Side-chain edits in a nanobody designed against a bacterial STAS/SEC14 domain-containing protein

The target is a bacterial STAS/SEC14 domain-containing protein, with the sequence: MDVEIDLESAIALVDVGEASSTTEIINAIEALLAHPDYVDGMDSIFDYSRCDFSKLSAENLKSVAHFLVPHLPRLAKRINLVVGRDLEYGLARMYGVYAEDIAPRERHIFRDIGSAREWFLSNKQA

The starting nanobody, numbered sequentially along its chain like the target, is: QVQLVESGGGLVQPGRSLRLSCAASGYTISGKLMAWYRQAPGKQRELVASIFGSNMFEYADSVKGRFTISRDNGKNTVYLQMNSLKPEDTAVYYCNVDGDKYWGQGTQVTVSS

Folding the sequences together gives this model.
């Protein structure tokens, strides 16, 4: 799991690696917030493309959203999620449904990092 | 070759029910995000309902409590039970996989007195 911050574009990239649990998702969020170059509200990409979330339940997804609530003032206003498989796409879509009720943020789902980064570069005015 | 074939549309009076079916061939729906969209004349296609796994659902606000999406993985088929139909439900209904990947040809639902 790696956090890389591009200071020129003000985009954070979190490579979650080969994770499978909500604990690992939460650890990745905490690592971003602890990064010395992170600026509160910075546009963020979370790369889940190597993850296997096949064992996550609706309750697991809701628990991640609830974890976000006290951190919302510091978290990215816009977050791009990168997924590799159709299974994780479906989980990310349902996470977005649950999270909008619990911890609303602008969320987008992509199949590759390039598209996720290009979206921010094309929509930079905020 | 992947095909999604919708059926069960028709002309019905307000307050009645219809059940749409989407039979998939050349593609296994198990473990996939399946959805129903609709497009009324002069409007953009809109999400009606989606299902992932056995117990994760999304519904448009306009259909909550009236429509139910379900799946039968053994028959490789997705359903939309539409109850308490209203004239504003009139549209072509499309079955969809993965939000963008595969589309059916659609089935017309007309709700009129």
């Amino acid at each position: 799991m790696d956090v890389e911050i591009d200071l020129e574009s003000a985009i954070a990239l979190v490579d979650v690696g080969e994770a499978s649990s909500t604990t690992e998702i939460i650890n990745a969020i905490e690592a971003l917030l602890a990064h010395p170059d992170y600026v509160d509200g910075m546009d963020s990409i979370f790369d889940y493309s190597r993850c296997d979330f096949s064992k996550l339940s609706a309750e697991n997804l809701k628990s991640v959203a609830h974890f976000l609530v006290p951190h919302l003032p510091r978290l990215a206003k816009r977050i791009n999620l990168v997924v590799g498989r159709d299974l994780e796409y479906g989980l990310a879509r349902m996470y977005g449904v649950y999270a909008e009720d619990i911890a609303p943020r602008e969320r987008h789902i992509f199949r590759d990092i390039g598209s996720a980064r290009e979206w921010f570069l094309s929509n930079k005015q905020a | 070759q992947v095909q999604l074939v919708e059926s069960g549309g028709g002309l019905v009076q307000p307050g009645r029910s219809l059940r749409l079916s989407c039979a998939a061939s050349g593609y296994t729906i198990s473990g996939k995000l399946m959805a129903w969209y609709r497009q009324a004349p002069g409007k953009q296609r809109e999400l009606v309902a989606s299902i992932f796994g056995s117990n994760m659902f999304e519904y448009a606000d306009s259909v909550k409590g009236r429509f139910t999406i379900s799946r039968d993985n053994g028959k490789n088929t997705v359903y939309l039970q539409m109850n308490s139909l209203k004239p504003e439900d009139t549209a072509v209904y499309y079955c969809n996989v993965d939000g963008d990947k595969y589309w059916g040809q659609g089935t017309q639902v007309t709700v009129s007195s």

All structures and binding changes described here come from computational prediction, and none has been measured.

The first design carries F52W and E58D in CDR2, and its predicted classification is strongly affinity-reducing. In the parent, F52 lies against target L87, G90, L91 and M94, while E58 forms a salt bridge with target R93 and touches V97. The variant has no reliable pose. Tryptophan may be too bulky for this helical surface, and the shorter aspartate may not reach R93, but the two effects cannot be separated.

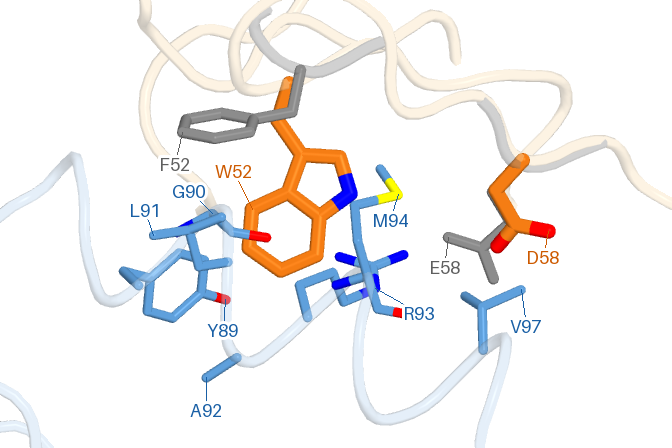
F52W and E58D laid onto the parent's pose near target G90, R93 and M94, with old side chains gray, new ones orange and target residues blue. Only one of the repeated predictions is pictured each time, with dashes for its possible hydrogen bonds; the text goes by what most predictions agree on, which may be fewer bonds.

The combination of K32S, I51K and D98N is likely, relative to the parent, highly detrimental to binding. K32 in CDR1 and D98 in CDR3 both rest on target D86, and I51 in CDR2 grazes target M94. Neutralizing D98 should relieve its repulsion with D86, but it also forfeits a salt bridge to target R111. That loss, the shortening of K32 or the new charge at 51 could explain why no convincing complex forms.

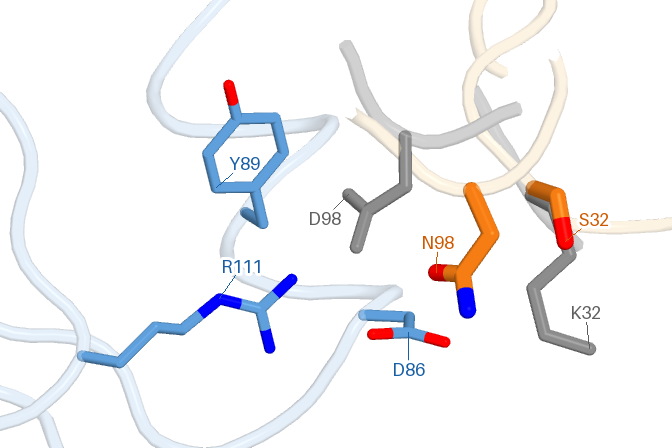
D98N and K32S laid onto the parent's pose beside target D86, Y89 and R111.

Versus the parent, the design with F52V, F57I and G99I is predicted to bind far worse. It cannot be placed with confidence. F57 in CDR2 and G99 in CDR3 only brush target M94 and Y89, respectively, so suspicion falls on position 52, where valine would cover much less nonpolar surface than phenylalanine.

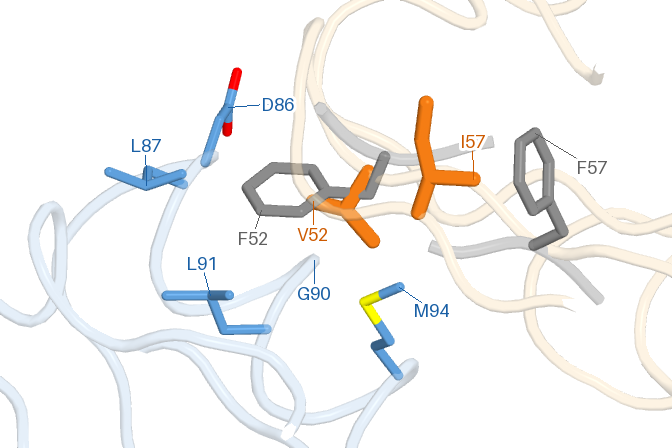
F52V and F57I with target L87, G90, L91 and M94.

Against the parent, G31A with M56K and G99T likely loses on binding by a wide margin. Again the pose is unresolved. The two glycines hardly meet the target, whereas M56 in CDR2 nestles among target S57, A58, L61, L91 and M94. Lysine would bring a charge into this largely nonpolar site, a plausible cause of the loss.

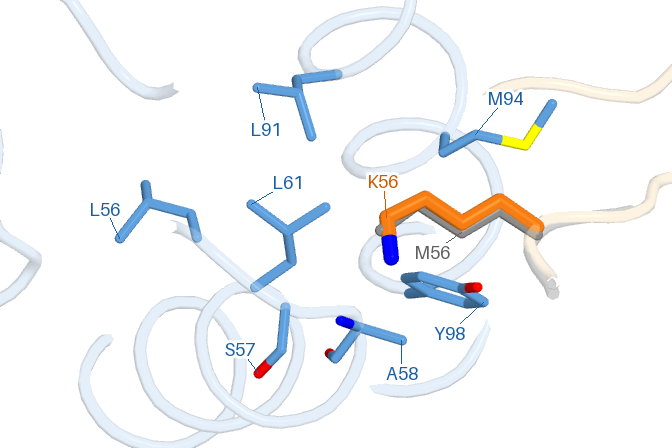
M56K laid onto the parent's pose among target A58, L61, L91 and M94.

The next design pairs L33F in CDR1 with E58F, and is classified as strongly affinity-enhancing in the prediction. L33 touches target Y89 and R93, while F33 covers R93, M94 and V97. F58 gives up the salt bridge to R93 but lies against both V97 and Y98 of the target. Elsewhere, framework L47 meets V97, the F57 backbone hydrogen bonds to Y98, and N96 in CDR3 hydrogen bonds to R93. The nanobody's D98 leaves both target D86 and R111. Broader nonpolar packing appears to outweigh the lost salt bridges, although neither edit can be credited alone. This design becomes the parent.

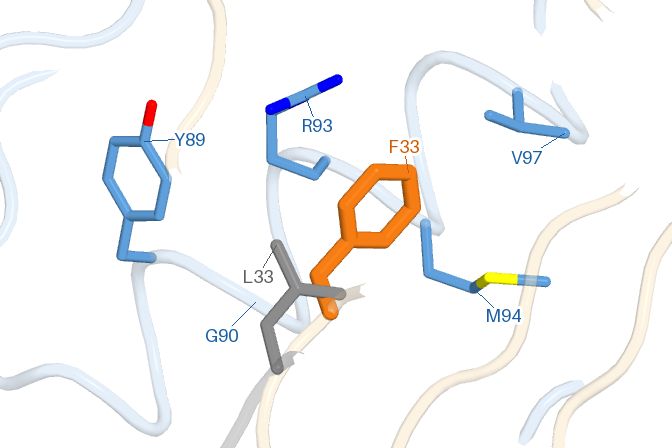
L33F beside target Y89, R93, M94 and V97.

Introducing F58N and D98W is likely to be very detrimental to binding. N58 retains target V97 but loses Y98, and W98 packs against target Y89 where the parent's D98 makes a hydrogen bond. Giving up either the aromatic contact or the polar one may be costly.

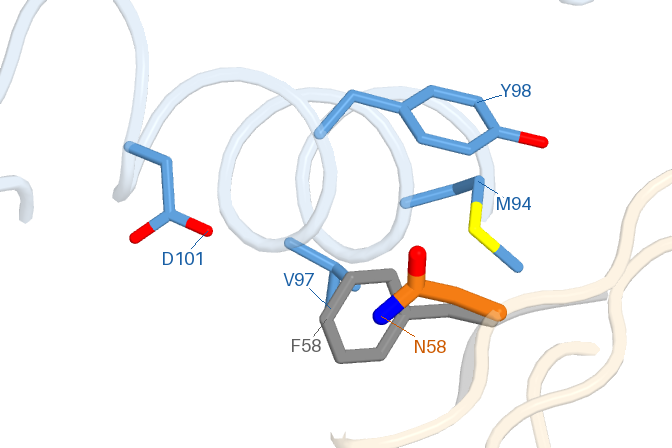
F58N near target V97 and Y98.

Compared with the parent, F57H with N96R is expected to bind worse. H57 preserves the hydrogen bond to target Y98, which is made through the backbone and needs no particular side chain. R96, however, replaces a hydrogen bond to target R93 with a nearby positive charge, so repulsion is the likelier explanation.

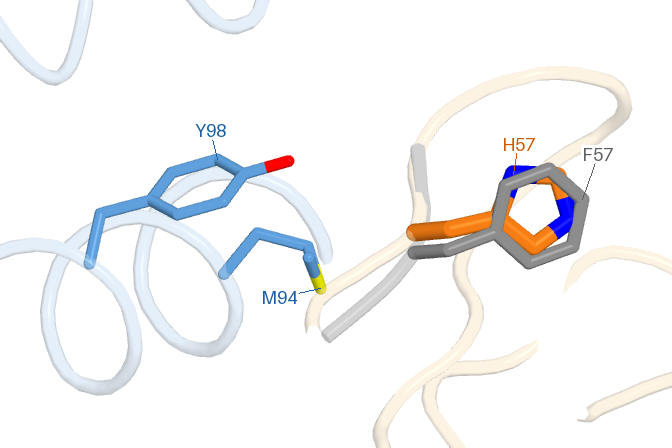
F57H beside target M94 and Y98.

F33W with F52N likely loses heavily to the parent on binding. The original rings sit on either side of target M94's stretch of helix, F33 reaching R93 and V97, and F52 reaching L87 and L91. Enlarging one while making the other small and polar leaves no dependable pose, perhaps through crowding, lost nonpolar contact or both.

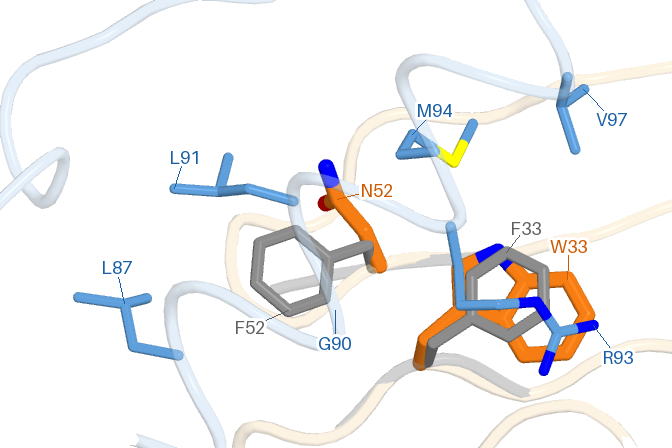
F33W and F52N laid onto the parent's pose along target L87, G90, M94 and V97.

For F52Y with F58N, the predicted classification is affinity-reducing. Y52 keeps the contacts of phenylalanine and adds a hydrogen bond to the backbone of target L87, and F33 gains target G90. Yet N58 again loses target Y98, and N96 no longer bonds to target R93. The additions evidently do not compensate, and the recurring loss at Y98 suggests that the ring at 58 matters.

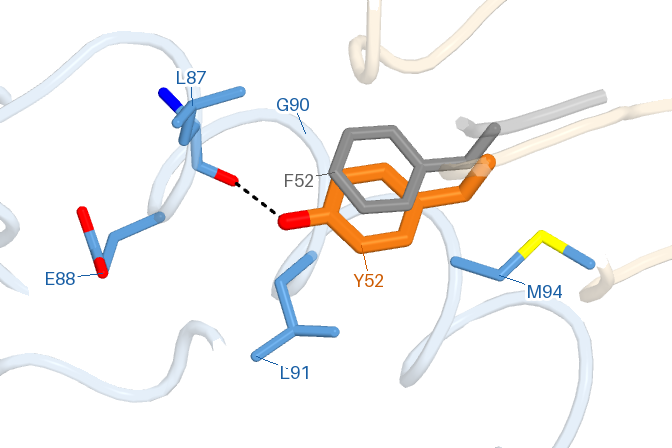
F52Y with target L87, G90, L91 and M94.

F52E together with D98V is likely, relative to the parent, detrimental to binding. The nanobody adopts a different pose, in which E52 abandons the patch around target L91 to form a salt bridge with R93. V98 loses the hydrogen bond to target Y89 and finds no stable partner. The new ion pair seems a poor substitute for the original packing.

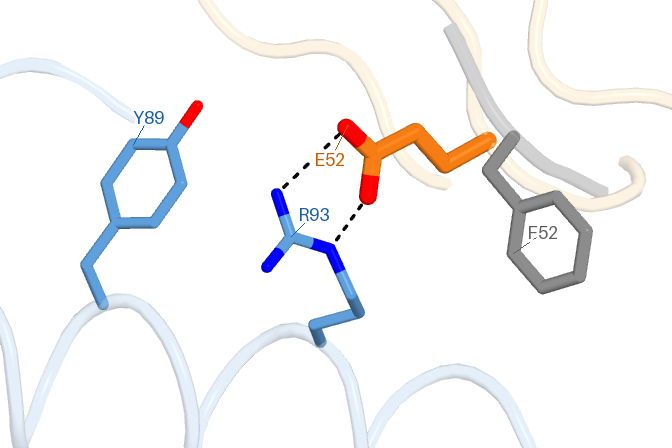
F52E near target Y89 and R93, with the parent laid onto the new pose.

Versus the parent, K32H with S54D is predicted to bind better. H32 rests on target D86 as lysine does, position 54 in CDR2 has no persistent contact before or after, and the hydrogen bond from N96 to target R93 disappears. These contacts do not explain the gain. Both edits are carried into the new parent.

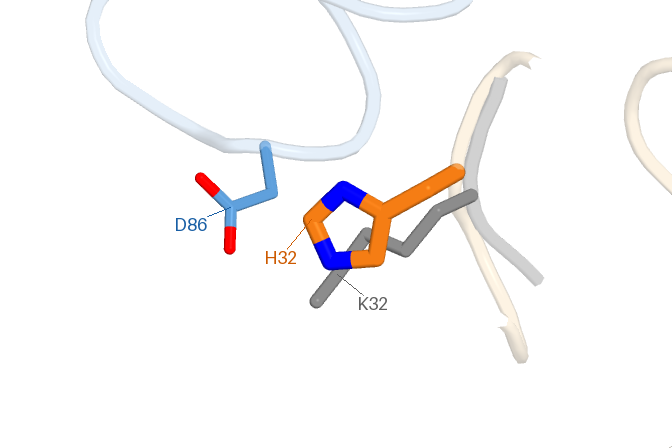
K32H beside target D86.

Against this parent, F52Y with F57Y likely loses substantially on binding. The pose shifts, moving Y52 away from target L87 and G90 toward S57, A58 and L61, with a hydrogen bond to the backbone of target L56. Y57 lacks the backbone bond to target Y98, and F58 loses that residue too. F33 gains target G90, but the nanobody's D98 comes off target Y89. The added hydroxyls may favor an arrangement that sacrifices the hold on target Y98.

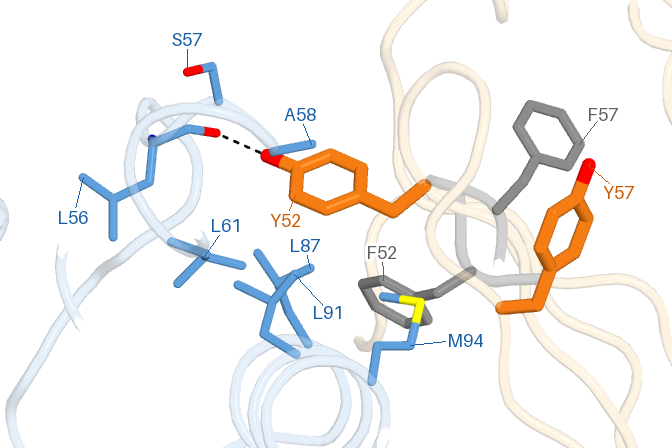
F52Y and F57Y with target L56, A58, L61, L91 and M94.

The design combining F33L and M56F is predicted to be strongly affinity-reducing. No credible pose emerges. Leucine, though tolerated in the starting design, offers less surface to target M94 and V97, and a rigid ring at 56 may not fit between target L61 and L91 as flexible methionine does.

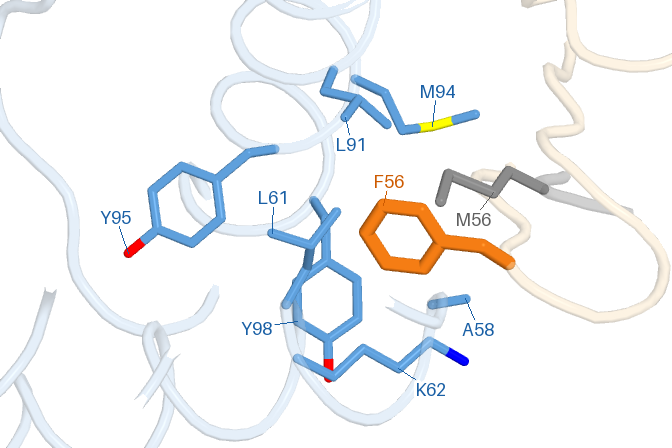
M56F among target A58, L61, L91 and M94.

H32N with F58S is likely unfavorable for binding relative to the parent. N32 only skims target D86, and S58 keeps target Y98 but loses V97. New contacts from nanobody F33, Y37 and S50 to target G90, R93 and M94, respectively, do not make up the difference. Like asparagine, serine at 58 seems too small to span both V97 and Y98.

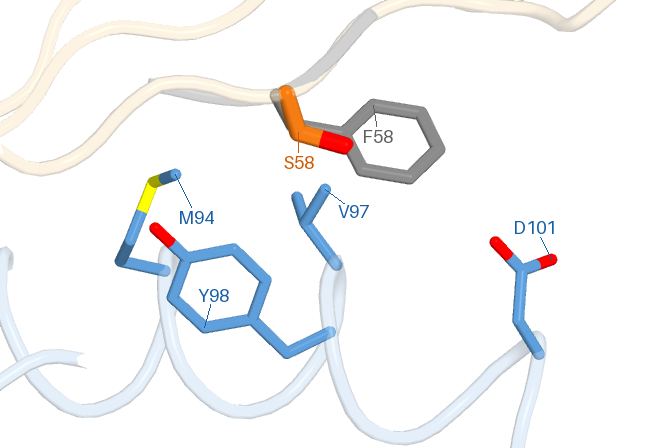
F58S near target V97 and Y98.

Versus the parent, F52W with D98V is expected to bind much worse. In the parent, F52 covers target G90 and its neighbors, while D98 touches target Y89 and makes a backbone hydrogen bond with R93. The variant has no trustworthy pose. Tryptophan at 52 has now given this result with different partner edits, which supports the idea that it is too large.

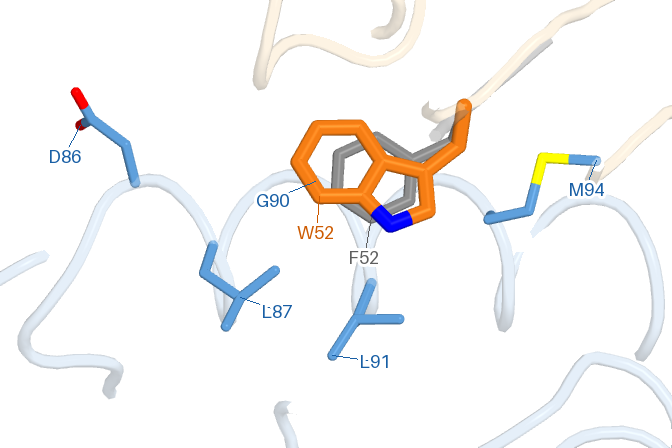
F52W laid onto the parent's pose near target L87, G90, L91 and M94.

Against the parent, G31M with H32F and N55D likely wins on binding. F32 keeps target D86 and extends to L87, whereas M31 in CDR1 and D55 in CDR2 make no lasting contact. F33 adds target G90, and both framework Y37 and N96 hydrogen bond to target R93, although D98 stops packing against target Y89. The added nonpolar contact at 32 is the most direct explanation, but it is not isolated. This design becomes the parent.

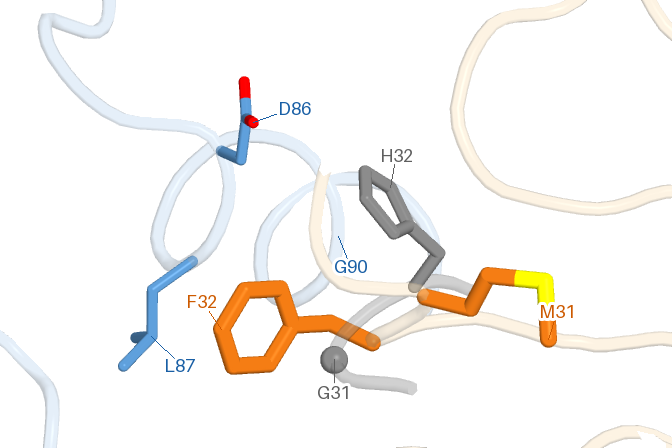
H32F and G31M near target D86, L87 and G90.

With F32K, F33L and M56I, the predicted classification is strongly affinity-reducing. The pose can no longer be established. The reversions remove the CDR1 rings that run from target D86 to V97, and branched isoleucine may fit poorly where M56 reaches target L61 and L91.

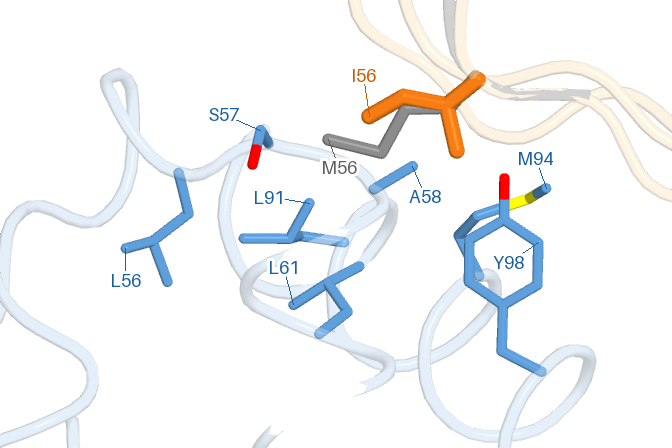
M56I laid onto the parent's pose among target A58, L61, L91 and M94.

The best design overall therefore carries G31M, K32F, L33F, S54D, N55D and E58F. It has a confidently modelled interface and is predicted to bind far better than the starting nanobody. Its sequence is: QVQLVESGGGLVQPGRSLRLSCAASGYTISMFFMAWYRQAPGKQRELVASIFGDDMFFYADSVKGRFTISRDNGKNTVYLQMNSLKPEDTAVYYCNVDGDKYWGQGTQVTVSS

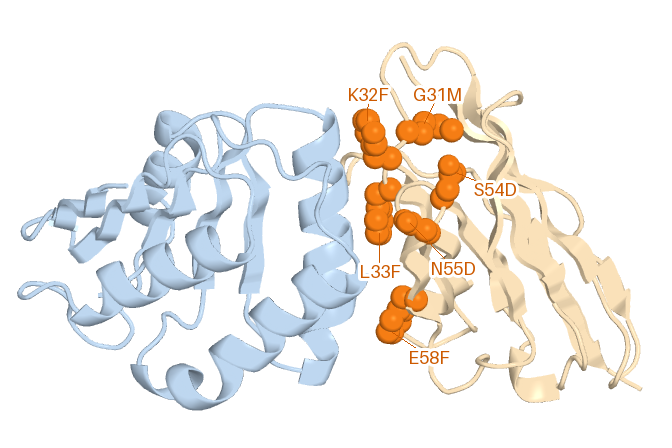
The final complex, with the target pale blue, the nanobody pale orange and side chains that differ from the start as orange spheres.

The predictions favor a binder that covers the target's helical face from D86 to Y98 with nonpolar side chains of the proper size. Phenylalanine suits nanobody position 32 against D86 and L87, position 33 against G90, R93, M94 and V97, position 52 against L87, G90, L91 and M94, and position 58 against V97 and Y98. Flexible methionine at 56 fits the site around target A58, L61, L91 and M94, and framework L47 adds cover for V97. Polar contacts complement this packing, with nanobody Y37 and N96 bonding to target R93 and the F57 backbone to target Y98.

The predictions disfavor replacing F52 or M56, placing small polar residues at 58, changing the size of F33, or bringing a positive charge to 96 beside target R93. Because edits always come in combination, these preferences are inferences, but they suggest that a new salt bridge or hydrogen bond is seldom worth disturbing the nonpolar fit.